Scientist: The target is a DUF2059 domain-containing protein from Acinetobacter.

Target sequence: MKKFNQTLSCILLSVCSFSIFAQPATSTSVERAMELSDIKATLAQSQKEMRPVYDKQAEEMLKKIFNTLTLNAEQKKAAHQIADVTESFSNKLISDPKFLQMLKNTYMQTFTEEEVLANIQFLETPIGQSINKKNSLLMSKIMQNSMEMSSQMMQDPKIQKEVNQKIEKILMPLFEQKEKVNNGNIHAD

Starting minibinder: SERKRRRISRLFFEFLVLANELFLEYVAAAEGGEGGPVRAAEAAVSYSVKFERLVDQLRDVFNS

The two are predicted to dock like this:
């Protein structure tokens, strides 16, 4: 009697495991995952975290345009206004209901139901919530630091000299070859 | 001049598009799991190169 029940239980578990990998994500489960991650609050916080980037980029833009290391009061006001316009442009996109619908549809097209349910289970834990909230901050800091490192590398006189010397050695023969072709055309026999 | 103002406006709009693309890459990296840090770093480097080029163009047009 009990051995038959154990055999049936093993068969049912095998069938359930097989079904896990075949099902696309449902609208209901994706909506629940998006609610648990608080997608609207995440987008709003992301804008706050991006504002310093917009401010810095606007100031660097004006410093280069006016060839100055220090902006005057009018230029600082203009930089602030440029950053306002930049932020407003992004806000119009993420405030459009079609944007949130696109996010939902993309989740449904990307993940299986089983993956979304596992994500829901993770997000229902206190540690899951903590990690979710910290991901936005982590990515903002990585992006800001990477932009600074890239800018420093592009503006570093030692790196510029090394790159310029290497490029000159590569291009010098090609410039001489092009000059010979142009002079040969002028000196045509 | 009207042509100069048009060129400045076009370049500024390209900057807005570029900044919006950076924001969308930031959001995608934050939602993307394991690949997020690499994606964010790559987007930031790509943006930095394009930003410097756009600003050089704006400087040249503004001072022409």
């Amino acid at each position: 009697m009990k051995k038959f029940n154990q055999t049936l239980s093993c068969i049912l578990l095998s069938v359930c495991s097989f079904s896990i990998f075949a099902q696309p994500a449902t609208s209901t489960s994706v909506e629940r995952a998006m609610e648990l991650s608080d997608i609207k609050a995440t987008l709003a916080q992301s804008q706050k975290e991006m504002r310093p980037v917009y401010d810095k980029q606007a100031e660097e833009m004006l410093k280069k345009i006016f060839n100055t290391l220090t902006l005057n009061a009018e230029q600082k006001k203009a930089a602030h206004q440029i950053a306002d316009v930049t932020e407003s442009f992004s806000n119009k996109l993420i405030s459009d209901p079609k944007f949130l619908q696109m996010l939902k549809n993309t989740y449904m097209q990307t993940f299986t139901e089983e993956e979304v349910l596992a994500n829901i289970q993770f997000l229902e834990t206190p540690i899951g919530q903590s990690i979710n909230k910290k991901n936005s901050l982590l990515m903002s800091k990585i992006m800001q630091n990477s932009m600074e490192m890239s800018s420093q590398m592009m503006q570093d006189p030692k790196i510029q000299k090394e790159v310029n010397q290497k490029i000159e050695k590569i291009l010098m023969p090609l410039f001489e070859q092009k000059e010979k072709v142009n002079n040969g055309n002028i000196h045509a026999d | 001049s009207e042509r100069k103002r048009r060129r400045i406006s076009r370049l500024f709009f390209e900057f807005l598009v570029l900044a919006n693309e950076l924001f969308l890459e930031y959001v995608a990296a934050a939602e993307g799991g394991e690949g997020g840090p690499v994606r964010a770093a790559e987007a930031a480097v790509s943006y930095s190169v394009k930003f410097e080029r756009l600003v050089d163009q704006l400087r040249d047009v503004f001072n022409s």

Colleague: All structures and outcomes here are computed rather than measured, with each effect coming from a comparison of predicted interfaces.

Scientist: What do F23->R and V55->S do to the binder?

Colleague: Together they are predicted to be beneficial, and both carry into the new parent. On helix 1, R23 keeps phenylalanine's packing against target S46, Q47, M50 and I94, adding hydrogen bonds to S46, S90, N91 and the L43 backbone. A long side chain with a polar tip plausibly suits this mixed pocket. On helix 2, S55 keeps target K64 but loses M61. Their contributions can't be separated.

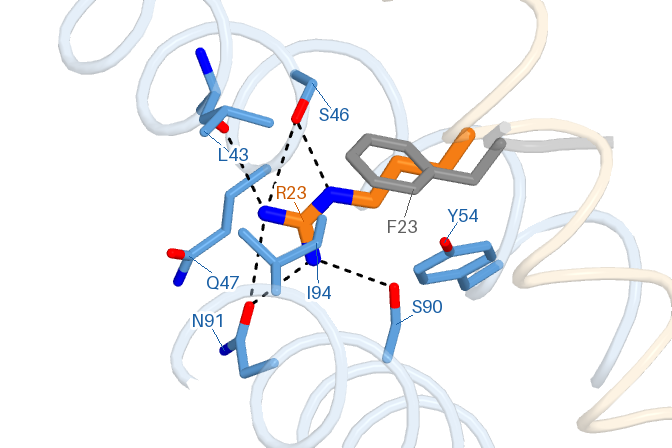
F23->R beside target L43, S46, S90 and N91, with the old side chain gray, the new one orange and target residues blue. These views use one predicted model apiece and draw its polar contacts as dashes; a bond that most other predictions lack is treated as absent in the text.

Scientist: And L22->I with Y47->E?

Colleague: That step is expected to hurt badly. Binder I22 keeps target M50 but loses M143, while E47 gives up tyrosine's packing on target Q57 and M147. A charge may fit poorly beside these methionines, though either substitution could be responsible.

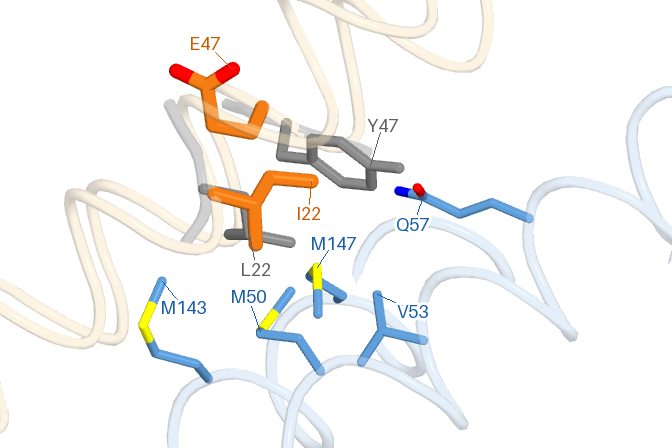
L22->I and Y47->E near target M50, Q57, M143 and M147.

Scientist: What about R23->L and R59->W?

Colleague: They are predicted to be strongly deleterious. Leucine still touches target S46, M50 and S90, but cannot make arginine's hydrogen bonds, a likely cost. Binder W59, on helix 2, keeps target K64 and loses I65.

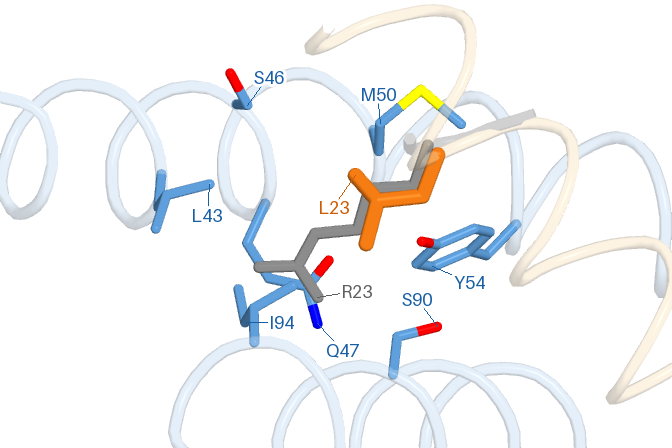
R23->L among target L43, S46, M50 and S90.

Scientist: How does P37->A fare alone?

Colleague: It is predicted to be neutral, so the parent stays. This helix 2 residue retains target M139 and loses I142, a contact that appears dispensable.

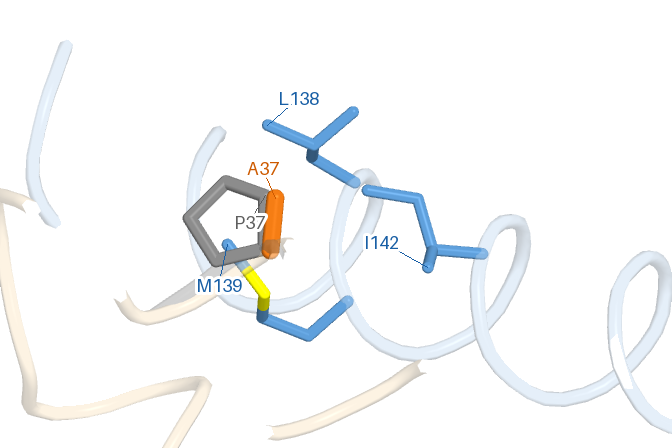
P37->A beside target M139 and I142.

Scientist: Suppose we take Y26->H with E52->W.

Colleague: Expect that to hurt. Histidine keeps most of tyrosine's helix 1 contacts and hydrogen-bonds to target S46, but no longer reaches E49. Binder W52 trades a salt bridge with target K64 for packing and a backbone hydrogen bond. The smaller ring or the lost charge pair could account for it.

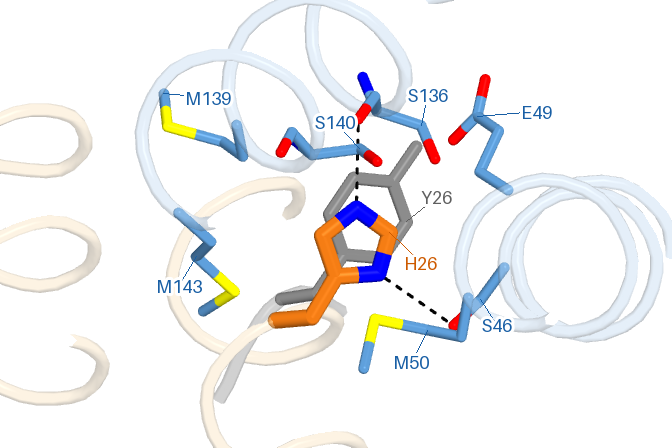
Y26->H among target S46, E49, M50, S136 and M143.

Scientist: What happens with E31->D and P37->Y?

Colleague: The pair is predicted to be deleterious. Binder E31, late in helix 1, hydrogen-bonds to target S37 and T42 and packs against I39. The shorter aspartate only grazes that patch. Binder Y37 contacts target M139 and I142 just as proline does, so its bulk brings no new partners.

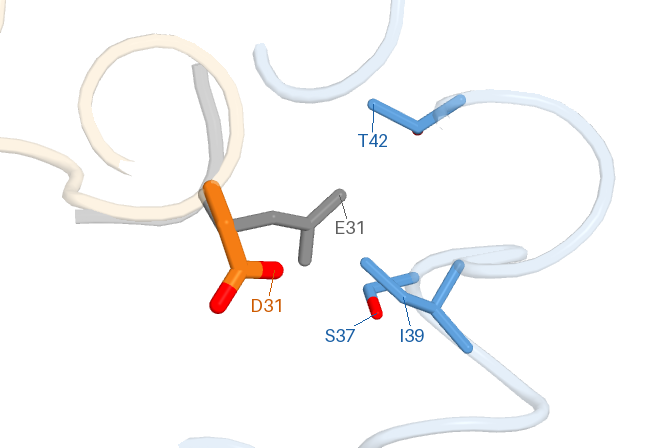
E31->D near target S37, I39 and T42.

Scientist: And A19->W combined with R23->L?

Colleague: This step is also expected to hurt. On helix 1, W19 extends beyond target Y54 to Q57, A58, I82 and T86, but neighbouring binder residues lose V85 and F89, perhaps through crowding. L23 again forfeits arginine's hydrogen bonds.

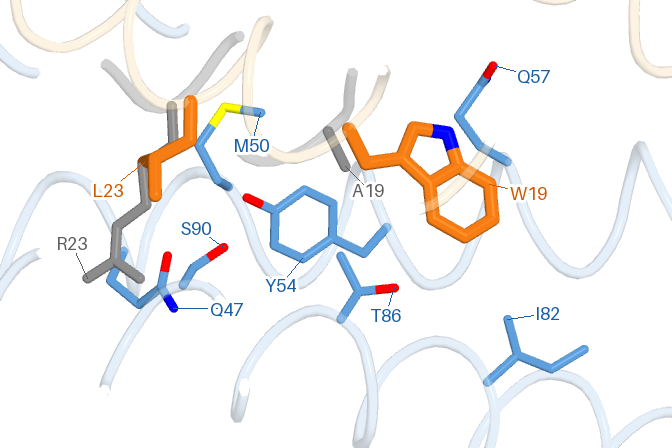
A19->W and R23->L near target M50, Y54, T86 and S90.

Scientist: What does E31->S do by itself?

Colleague: The prediction is neutral, and it isn't kept. Serine only brushes target I39 and T42, so glutamate's hydrogen bonds seem expendable. Their loss alone therefore probably doesn't explain the result with aspartate.

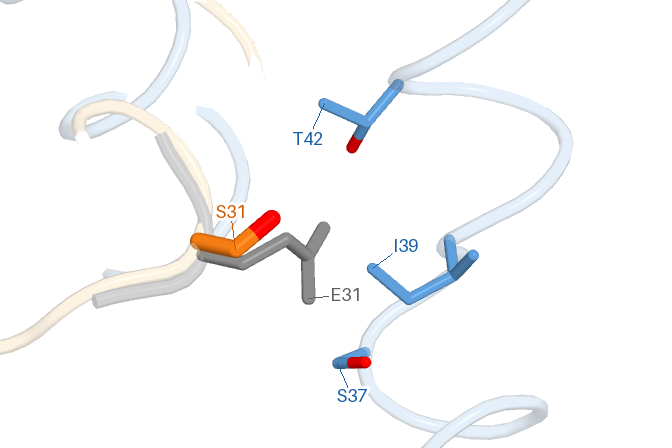
E31->S near target S37, I39 and T42.

Scientist: How about N20->A?

Colleague: It is predicted to be beneficial and joins the parent. Alanine loses a hydrogen bond to target S90 but still packs against F89 and S90, while binder L24 shifts from target I94 to L93. A small, helix-favoring residue may sit better against this largely hydrophobic stretch.

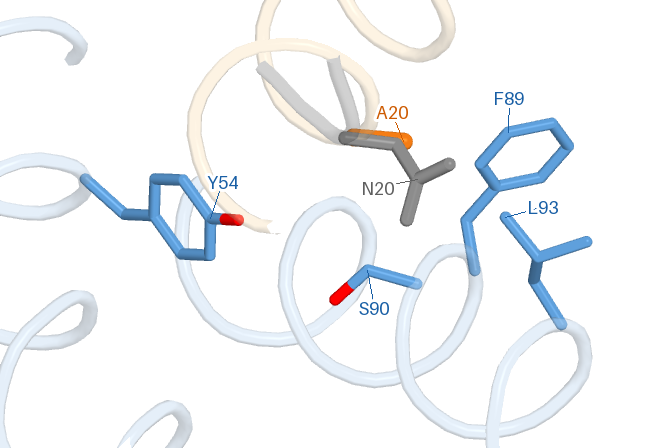
N20->A beside target F89, S90 and L93.

Scientist: Then Y47->I with R59->A?

Colleague: Those are predicted to be neutral, leaving the parent unchanged. Binder A59 still touches target K64 and I65, while I47 loses Q57 and M147. Since the tyrosine can go here, the earlier penalty may have come from glutamate's charge or from L22->I.

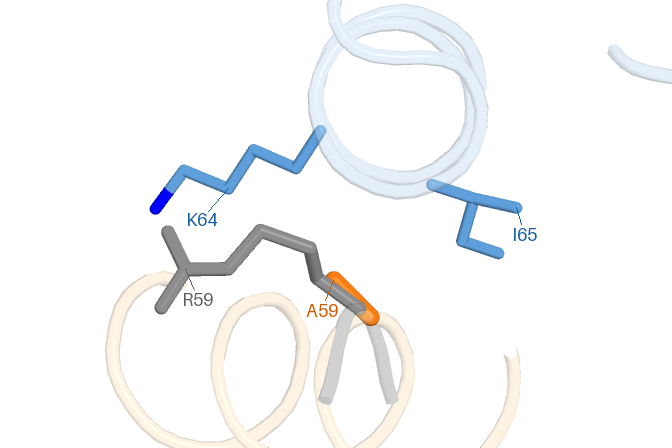
R59->A beside target K64 and I65.

Scientist: What of Y26->A and R59->K?

Colleague: They are expected to hurt severely. Binder Y26 spans target S46, E49, M50, M139, S140 and M143 and hydrogen-bonds to the S136 backbone. Alanine retains only M143. K59 keeps arginine's contacts, so the missing ring is the likelier cause.

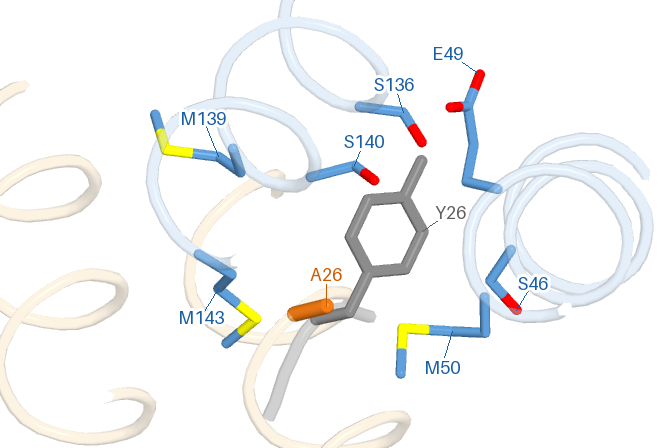
Y26->A among target S46, E49, M50, S136 and M143.

Scientist: And A19->V with D56->E?

Colleague: Strongly deleterious is the prediction. Binder V19 adds target T86 but loses a backbone hydrogen bond to Y54. On helix 2, E56 loses aspartate's salt bridge to target K64 despite keeping the charge. These changes don't clearly explain so large a drop.

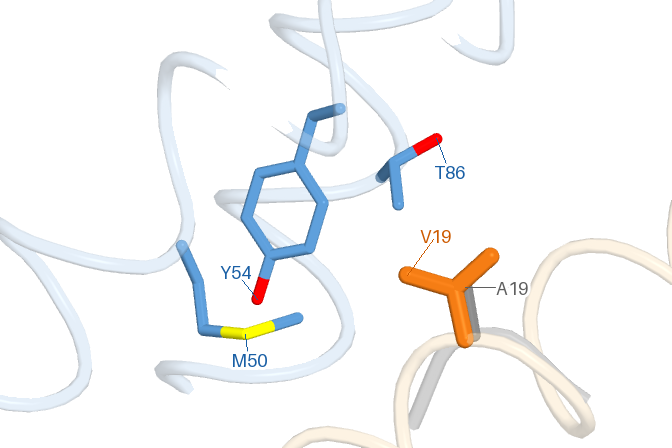
A19->V near target Y54 and T86.

Scientist: What comes of L16->I and E31->Q?

Colleague: The pair is expected to help, and both enter the parent. On helix 1, I16 keeps target T86 and F89 but loses V85. Q31 retains hydrogen bonds to target S37 and T42, loses one to Y107, and gains one to the S37 backbone. An amide can donate to a backbone carbonyl, which glutamate cannot, though the gain may owe something to either substitution.

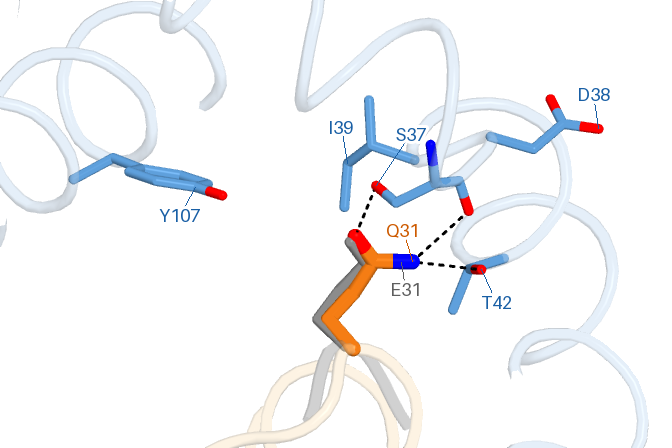
E31->Q near target S37, I39, T42 and Y107.

Scientist: How do Y26->P and S48->N turn out?

Colleague: They are predicted to be highly deleterious. Proline replaces tyrosine's broad contacts with just target S136 and M139, and probably strains helix 1. Binder N48, on helix 2, gains hydrogen bonds to target S146 and the M143 backbone where serine hardly made contact, apparently too little to compensate.

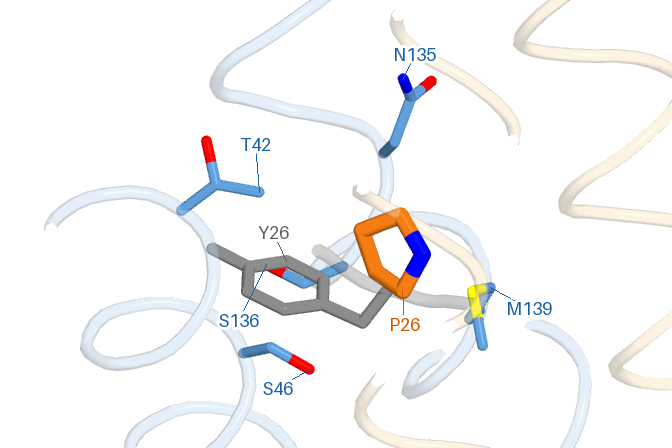
Y26->P near target S46, S136 and M139, with the old binder laid onto the new pose.

Scientist: And A19->V with D56->Q?

Colleague: That is predicted to be neutral, so the parent stands. Binder V19 touches target Y54, Q57 and T86, while Q56 loses the K64 salt bridge. Neither valine nor losing that bridge is necessarily costly, then. The earlier drop may reflect E56 or the different parent.

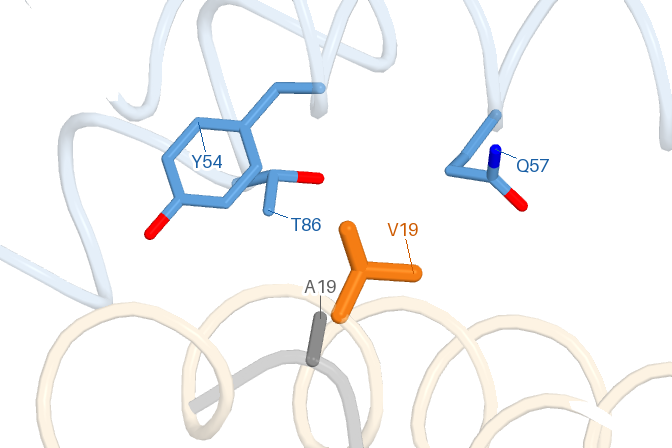
A19->V beside target Y54, Q57 and T86.

Scientist: Which design is best overall?

Colleague: The one carrying L16->I, N20->A, F23->R, E31->Q and V55->S. Its predicted interface is confident and far better than the starting one.

Final sequence: SERKRRRISRLFFEFIVLAAELRLEYVAAAQGGEGGPVRAAEAAVSYSVKFERLSDQLRDVFNS

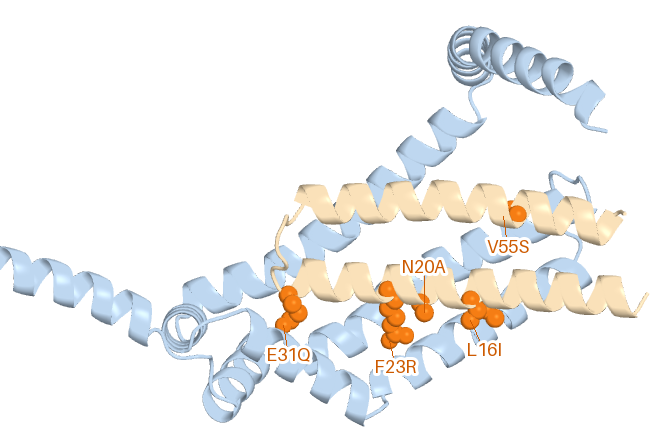
The final complex, with the target pale blue, the binder pale orange and side chains that differ from the start as orange spheres.

Scientist: So what does this target want from a binder?

Colleague: The predictions favor two anchors on binder helix 1: arginine at 23, bonding to target S46, S90 and N91, and tyrosine at 26, lying against M50 and M143. Around them they favor alanine at 20 beside target F89, leucine at 22 among the methionines, and isoleucine at 16 together with glutamine at 31. On helix 2, binder F51 and F62 cover target M61, I65 and F66, and E52 pairs with K64, though none is varied alone.

Binder positions 31, 37, 47 and 59 tolerate some smaller side chains. The predictions discourage leucine at 23, smaller residues or proline at 26, and possibly tryptophan at 19, 52 or 59 and glutamate at 47 or 56, with the caution that each of these warnings comes from paired substitutions.